# Minibinder variants against an Asp23/Gls24 family protein

The target was an Asp23/Gls24 family envelope stress response protein from Eubacteriales.

Target sequence: MEPKNNKATGSMKISEEVVATIVKSVLSEIEGVHSLATRPVAPSEMLMKNASLKPITIYLSADVAAIDICVNLCFGVKLKSIAEQIQQKVKDTVQDMTGIAVSKVNVFVAGAKPKEQA

Starting binder: SDDTIRFPMSPESRREYLEGLDDLDEDEAREAAEEFFELALEGGDDPDELIELARRQKSEAGRRAGDVFAAYYERLNPQ

Structure prediction before any mutation:
Amino acid sequence: MEPKNNKATGSMKISEEVVATIVKSVLSEIEGVHSLATRPVAPSEMLMKNASLKPITIYLSADVAAIDICVNLCFGVKLKSIAEQIQQKVKDTVQDMTGIAVSKVNVFVAGAKPKEQA
Amino acid sequence: SDDTIRFPMSPESRREYLEGLDDLDEDEAREAAEEFFELALEGGDDPDELIELARRQKSEAGRRAGDVFAAYYERLNPQ
Repeated sequence: MEPKNNKATGSMKISEEVVATIVKSVLSEIEGVHSLATRPVAPSEMLMKNASLKPITIYLSADVAAIDICVNLCFGVKLKSIAEQIQQKVKDTVQDMTGIAVSKVNVFVAGAKPKEQA
Repeated sequence: SDDTIRFPMSPESRREYLEGLDDLDEDEAREAAEEFFELALEGGDDPDELIELARRQKSEAGRRAGDVFAAYYERLNPQ
């Protein structure tokens, strides 16, 4: 009988917060990403939190993650190209750092902003 | 499963993007407009509404984006 990789004592739990922190770090390193974004919501939706309006939402189930990311990009960048780079780099980095399989990364571009000197 | 890219821009954000095209040279503005509309269409936005939004922009680049998209859309859907 082979032991599993994850023993009860000594196993590291990976939380949605840890994954979100990793995602934020990745986004800060991608050229062309301006800022995290949220979509406008009706006040009643905000009170109930019926939709995921956080910039980064992690759905964890059975050591598999799906990740939704909402950003503003810089003007002048190729939007689809940067969004695809986000998807690939987030997927790779989260899997490498946590061992959690990432089934998908969805990117929502909420707008574009002018660069601030960089 | 399949990853997605969406443009859930508010009407205000869309206006801001189209007006920002004046900051690009003519070729860059055209490419940016075509990409913007293509992605919005993939996200299920109404092409007639997108064209009208662009054509109502105060900037010349924004209005020309509507004309560019209208021509592009007709090539995808020859009727």

All structures and binding effects were predicted by computer rather than measured.

## G20N

G20N was predicted to give a much better binder than the starting design. The glycine in the binder's first helix had only grazed target F75, whereas asparagine packed against it. Adding a side chain probably helped cover this aromatic ring. The variant became the best design so far.

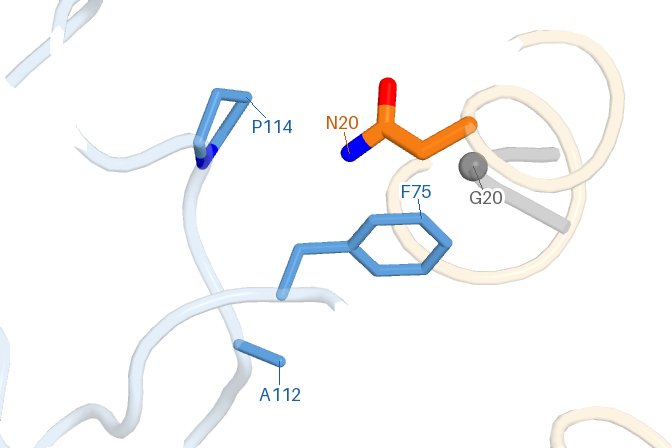
G20N near target F75, A112 and P114, with the old side chain in gray, the new one in orange and target residues in blue. Throughout, dashed lines are the polar contacts of just the one model drawn; the discussion ignores those that don't recur across predictions.

## S1H/L39Y

Variant S1H/L39Y showed a large loss in predicted affinity against the best design so far and was dropped. The binder's N-terminal residue stayed marginal to the interface. In the second helix, L39 had rested against target L79 and K80, but tyrosine kept only K80. Losing the hydrophobic leucine pairing may have hurt, though neither mutation was tested alone.

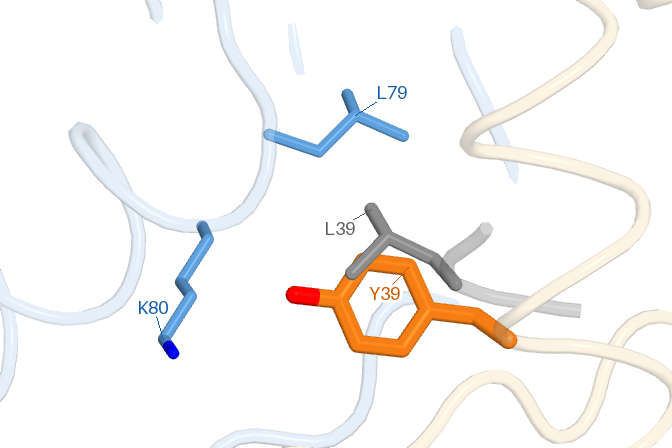
L39Y beside target L79 and K80.

## P8V

For P8V, the prediction was essentially no change in binding, so proline stayed. This binder loop residue had packed against target F108 and V109. Valine touched target P40, F108 and A110 and, having the amide hydrogen that proline lacks, made a backbone hydrogen bond with V109. Packing lost at binder I5 may have offset these gains.

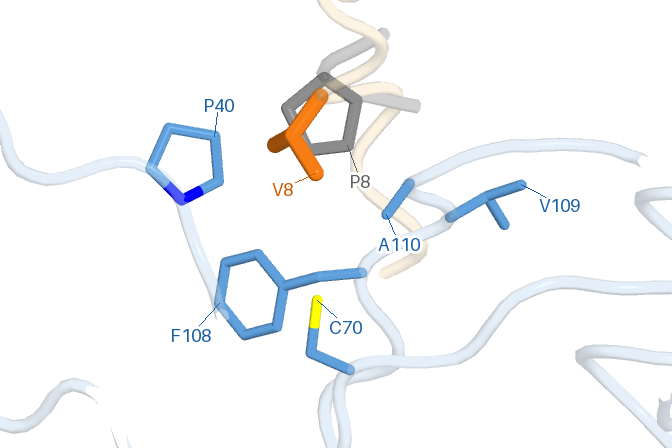
P8V among target P40, F108, V109 and A110.

## A32N

With A32N in place, the binder was expected to hold the target about as before. The alanine, in the second helix, had no stable target contact, and asparagine only brushed target G76 and V77, suggesting a peripheral position. The mutation was not kept.

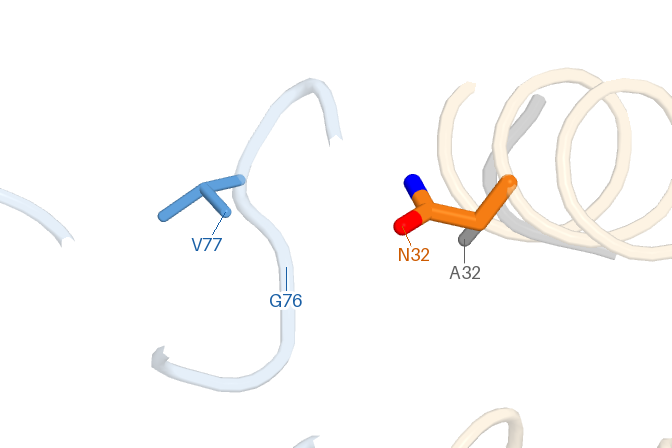
A32N near target G76 and V77.

## S13P/E35N

S13P/E35N was modelled as a worse binder and was discarded. Proline in the first helix removed the serine's hydrogen bond to the backbone of target A110. In the second helix, E35 had packed against target K78 and L79 and hydrogen-bonded to the backbone of L79 and K80. The shorter asparagine kept only the K78 packing. Either loss could have mattered.

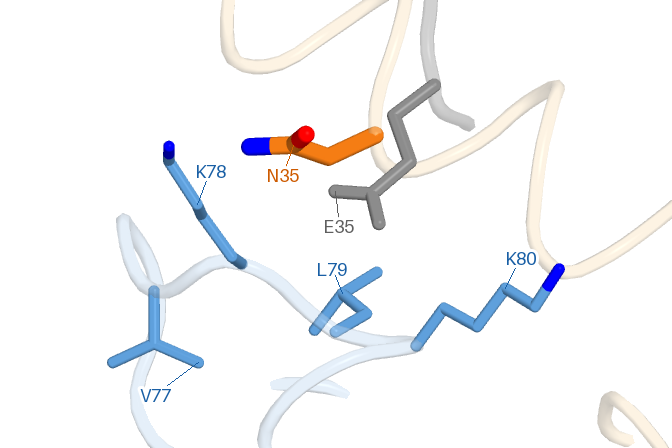
E35N beside target V77, K78, L79 and K80.

## D2N/F7I

Variant D2N/F7I showed a gain in predicted affinity. Binder residue 2 remained at the fringe, near target K104 and N106. In the loop after the binder's strand, F7 had touched target L79 and V109, while isoleucine touched only V109. Binder D3 gained packing against target Q87, and binder M9 against target A110. A smaller hydrophobic residue may have let its neighbors settle, but the two mutations were not separated. Both joined G20N in the best design so far.

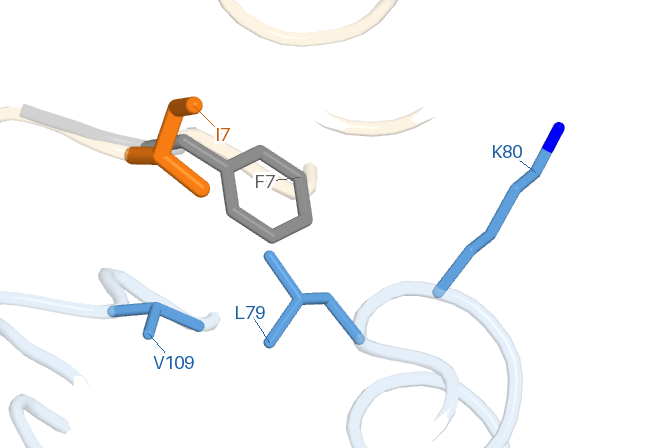
F7I near target L79, K80 and V109.

## E35Q

For E35Q, the prediction was much worse binding, and glutamate was retained. Glutamine still touched target K78 and bonded to the L79 backbone, but lost the K80 hydrogen bond and the L79 packing. Binder I7 also lost contact with target V109. Since glutamine and glutamate are similar in size, the charged carboxylate probably mattered: it can accept hydrogen bonds from two neighboring backbone amides.

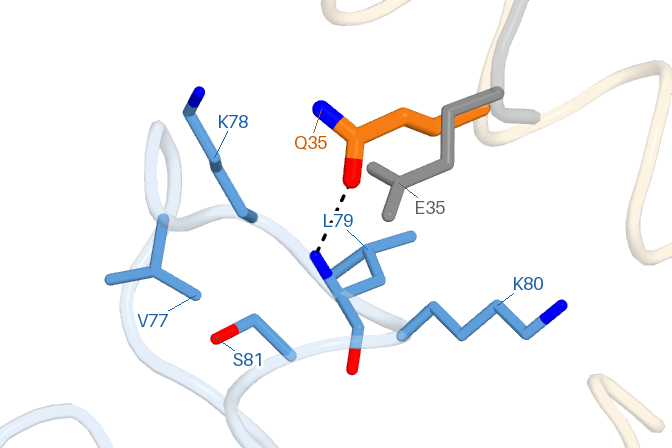
E35Q beside target K78, L79, K80 and S81.

## I7F/E35D

With I7F/E35D in place, the binder was expected to hold the target more loosely, and the pair was dropped. The restored phenylalanine regained target L79. Aspartate kept the charge at binder position 35 but missed the backbone of target K80, perhaps for lack of reach. A new salt bridge from binder E42 to that lysine did not rescue the variant. Either mutation could have been responsible.

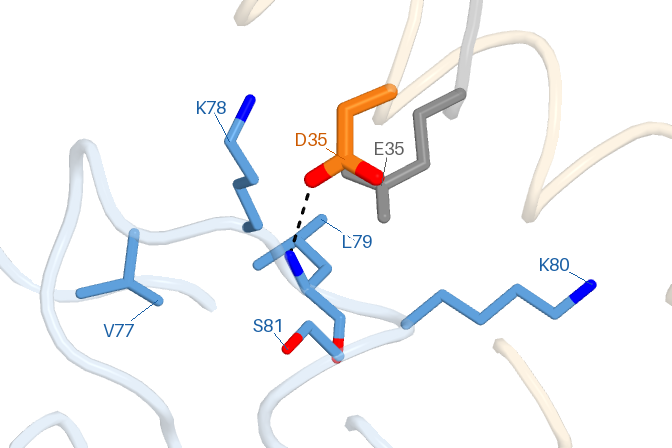
E35D beside target K78, L79, K80 and S81.

## T4L/S13E

T4L/S13E was predicted to make a worse binder and was not kept. In the binder's strand, leucine preserved the backbone hydrogen bonds to target Q87, N106 and V107, but replaced threonine's side-chain bond to N106 with packing. Binder residue 13 only skimmed target A110 in either form. The missing hydroxyl was a plausible cause, although T4L was not tested alone.

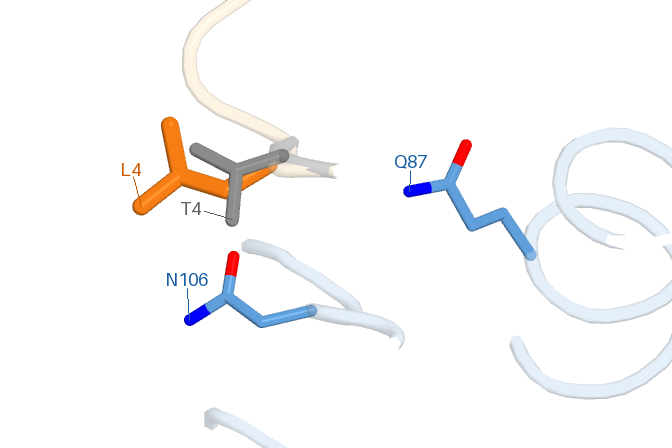
T4L near target Q87 and N106.

## Y17L/E35Y

Variant Y17L/E35Y showed a large loss in computed affinity and was rejected. Y17, in the binder's first helix, had lain against target F75, L79 and A112, while binder E35 had bonded to the start of a target helix. The variant could not be placed reliably on the target, so its contacts were unknown. Removing both sets of interactions may have been too disruptive.

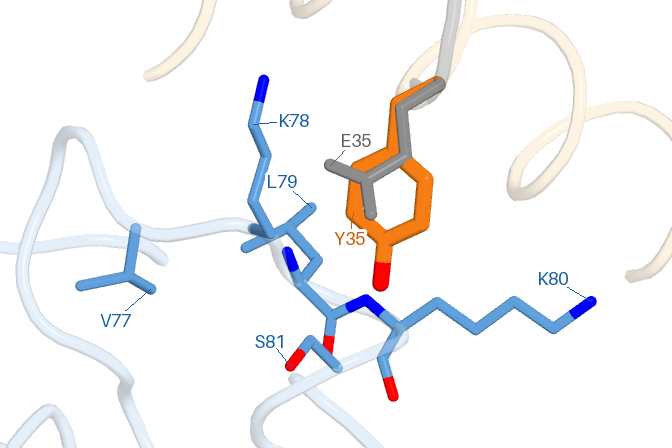
E35Y laid onto the earlier design's pose, near target K78, L79 and K80.

## I7W

For I7W, the prediction was worse binding, so isoleucine stayed. Tryptophan reached target L79 and K80 as well as V109, but binder D3 lost its packing against target K104, and binder M9 against target A110. The bulky ring may have gained its contacts at the expense of the surrounding fit.

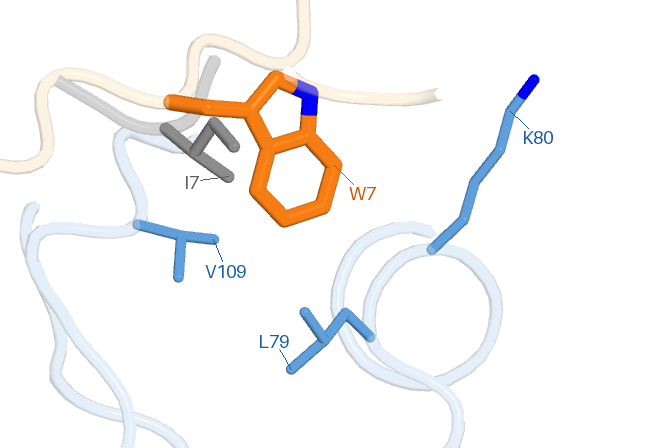
I7W among target L79, K80 and V109.

## R6F

With R6F in place, the binder was expected to hold the target far more loosely, and the mutation was dropped. This strand position kept its backbone pairing with target V107 and V109 and its packing against F108, and added contact with N106. However, binder T4 lost its side-chain bond to target N106, and binder I5 lost target Q87. The rigid ring may have disturbed these neighbors.

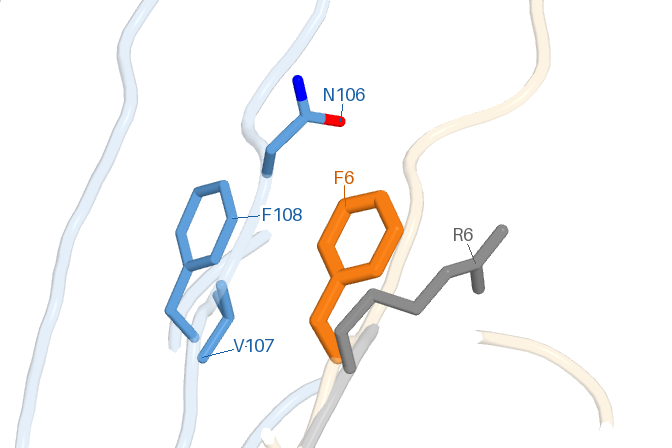
R6F beside target N106, V107 and F108.

## D3G/L21Q

D3G/L21Q was modelled as a worse binder and was set aside. D3, in the binder's N-terminal loop, had formed a salt bridge with target K91, bonded to the V105 backbone and packed against Q87, K104 and V105. Glycine left only glancing contacts. Binder N2 picked up hydrogen bonds to target Q88 and V105, and Q21 in the binder's first helix bonded to the backbone of target G76. These gains apparently fell short, especially as binder Y17 and L24 lost target F75. Neither mutation was isolated.

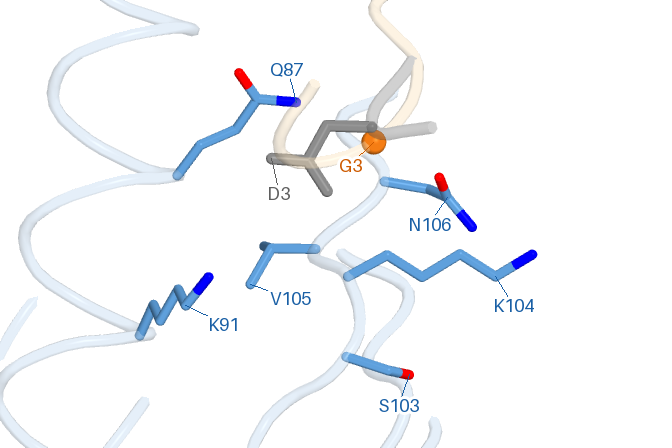
D3G near target Q87, K91, K104 and V105.

## R6K/S13A

Variant R6K/S13A showed a loss in predicted affinity and was not carried forward. Lysine kept arginine's charge, backbone pairing and packing against target F108. Alanine, like serine, hardly reached target A110. The contacts did not explain the loss.

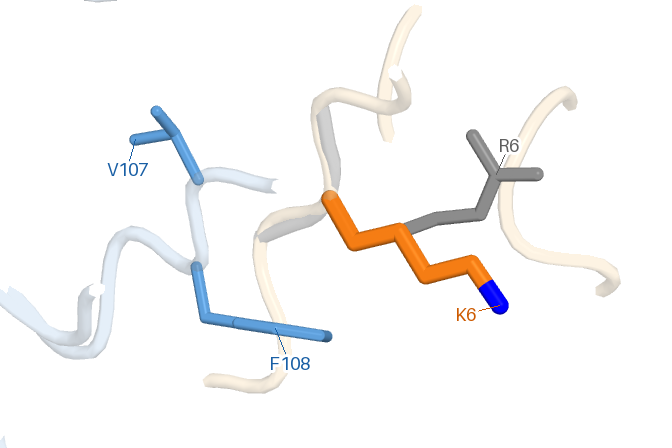
R6K beside target V107 and F108.

## R6Q/L21I

For R6Q/L21I, the prediction was much worse binding, and both mutations were discarded. Glutamine preserved the strand pairing and the contact with target F108, while isoleucine gave up a faint contact with target F75. Binder D3 lost packing against target K104, and binder I5 against target Q87. These modest shifts did not clearly account for so large a drop.

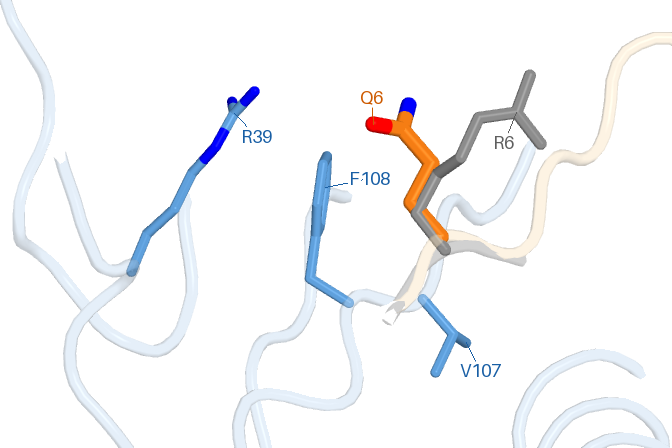
R6Q near target R39, V107 and F108.

## S1G/R6E

With S1G/R6E in place, the binder was expected to hold the target more loosely, and the pair was dropped. Glycine lost the N-terminal serine's light contacts with target K91, S103 and K104. Glutamate made the same contacts as arginine, leaving the cause unclear. Charge alone seemed an incomplete explanation, since the lysine variant had also fared worse.

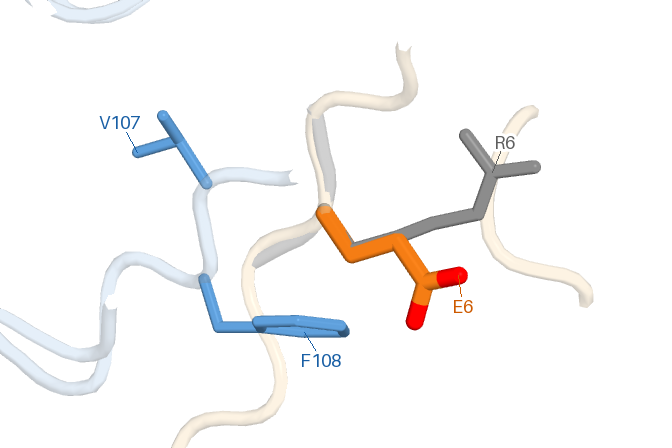
R6E beside target V107 and F108.

## Y17I/L21W

Y17I/L21W was predicted to make a much worse binder and was rejected. In the binder's first helix, it removed the ring that had met target F75, L79 and A112, and added bulk where leucine had just reached F75. Either change could have spoiled the fit, but no reliable model of the complex emerged.

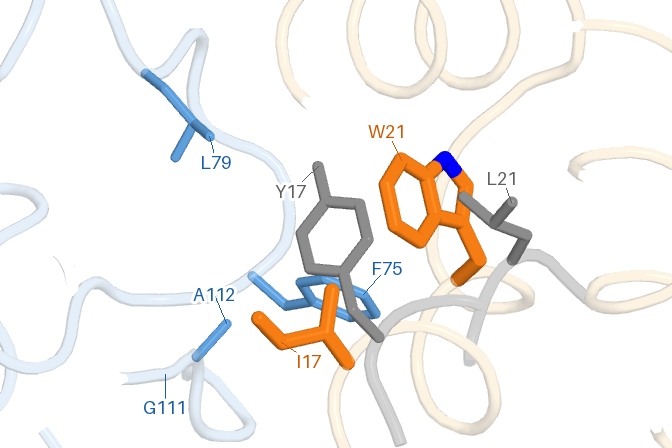
Y17I/L21W with target F75, L79, G111 and A112.

## M9I/E35L

Variant M9I/E35L showed a large loss in computed affinity and was not kept. Binder M9, in a loop, had lain against target A110 and G111, where a branched side chain might fit less easily. Leucine could not replace the hydrogen bonds of binder E35. The binding arrangement was uncertain, so these explanations remained tentative.

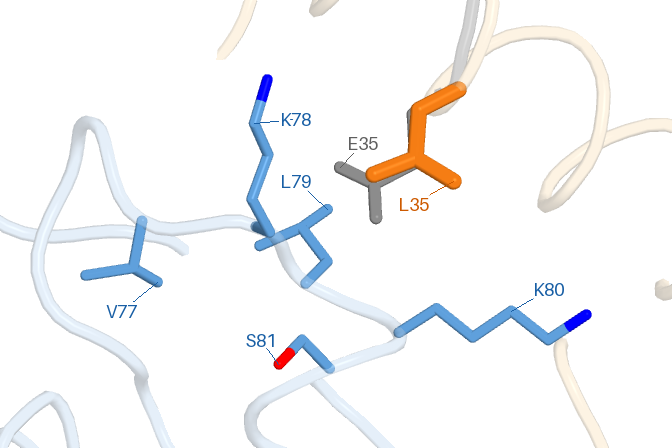
E35L laid onto the earlier design's pose, near target K78, L79 and K80.

## Final design: D2N/F7I/G20N

The best design overall carried D2N/F7I/G20N and was predicted to bind far better than the starting binder.

Final sequence: SNDTIRIPMSPESRREYLENLDDLDEDEAREAAEEFFELALEGGDDPDELIELARRQKSEAGRRAGDVFAAYYERLNPQ

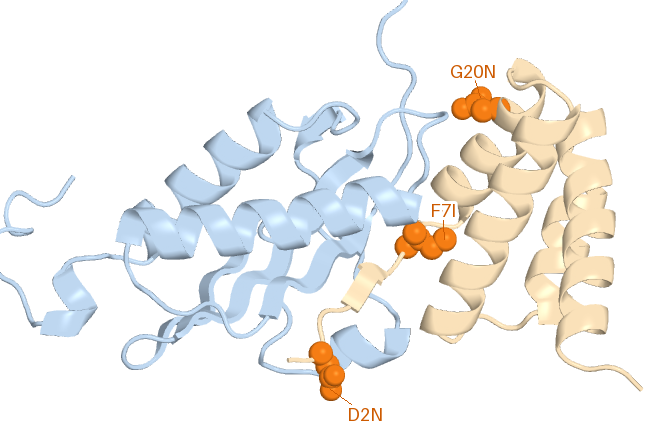
The final complex, with the target in pale blue, the binder in pale orange and the D2N/F7I/G20N side chains as orange spheres.

## What the predictions favored

The predictions favored a binder strand paired with the target backbone at V107 and V109. Along this stretch, the preferred binder residues were an acidic D3 facing target K91, a hydroxyl-bearing T4 facing target N106, and R6 over target F108. Hydrophobic binder residues I5, I7, P8 and M9 supplied packing, with isoleucine preferred to an aromatic ring at position 7 and valine tolerated at position 8.

In the binder's helices, the favored arrangement placed aromatic Y17 and the N20 side chain against target F75, and aliphatic L39 against target L79. Binder position 35 appeared to need both the length and the carboxylate of glutamate to bond to the backbone of target L79 and K80.

The predictions argued against glycine at binder position 20, tryptophan at position 7 and the replacement of R6 or E35, even by similar residues. Variants lacking binder D3, T4, M9, Y17 or L39 also fared worse, though that evidence came only from paired mutations.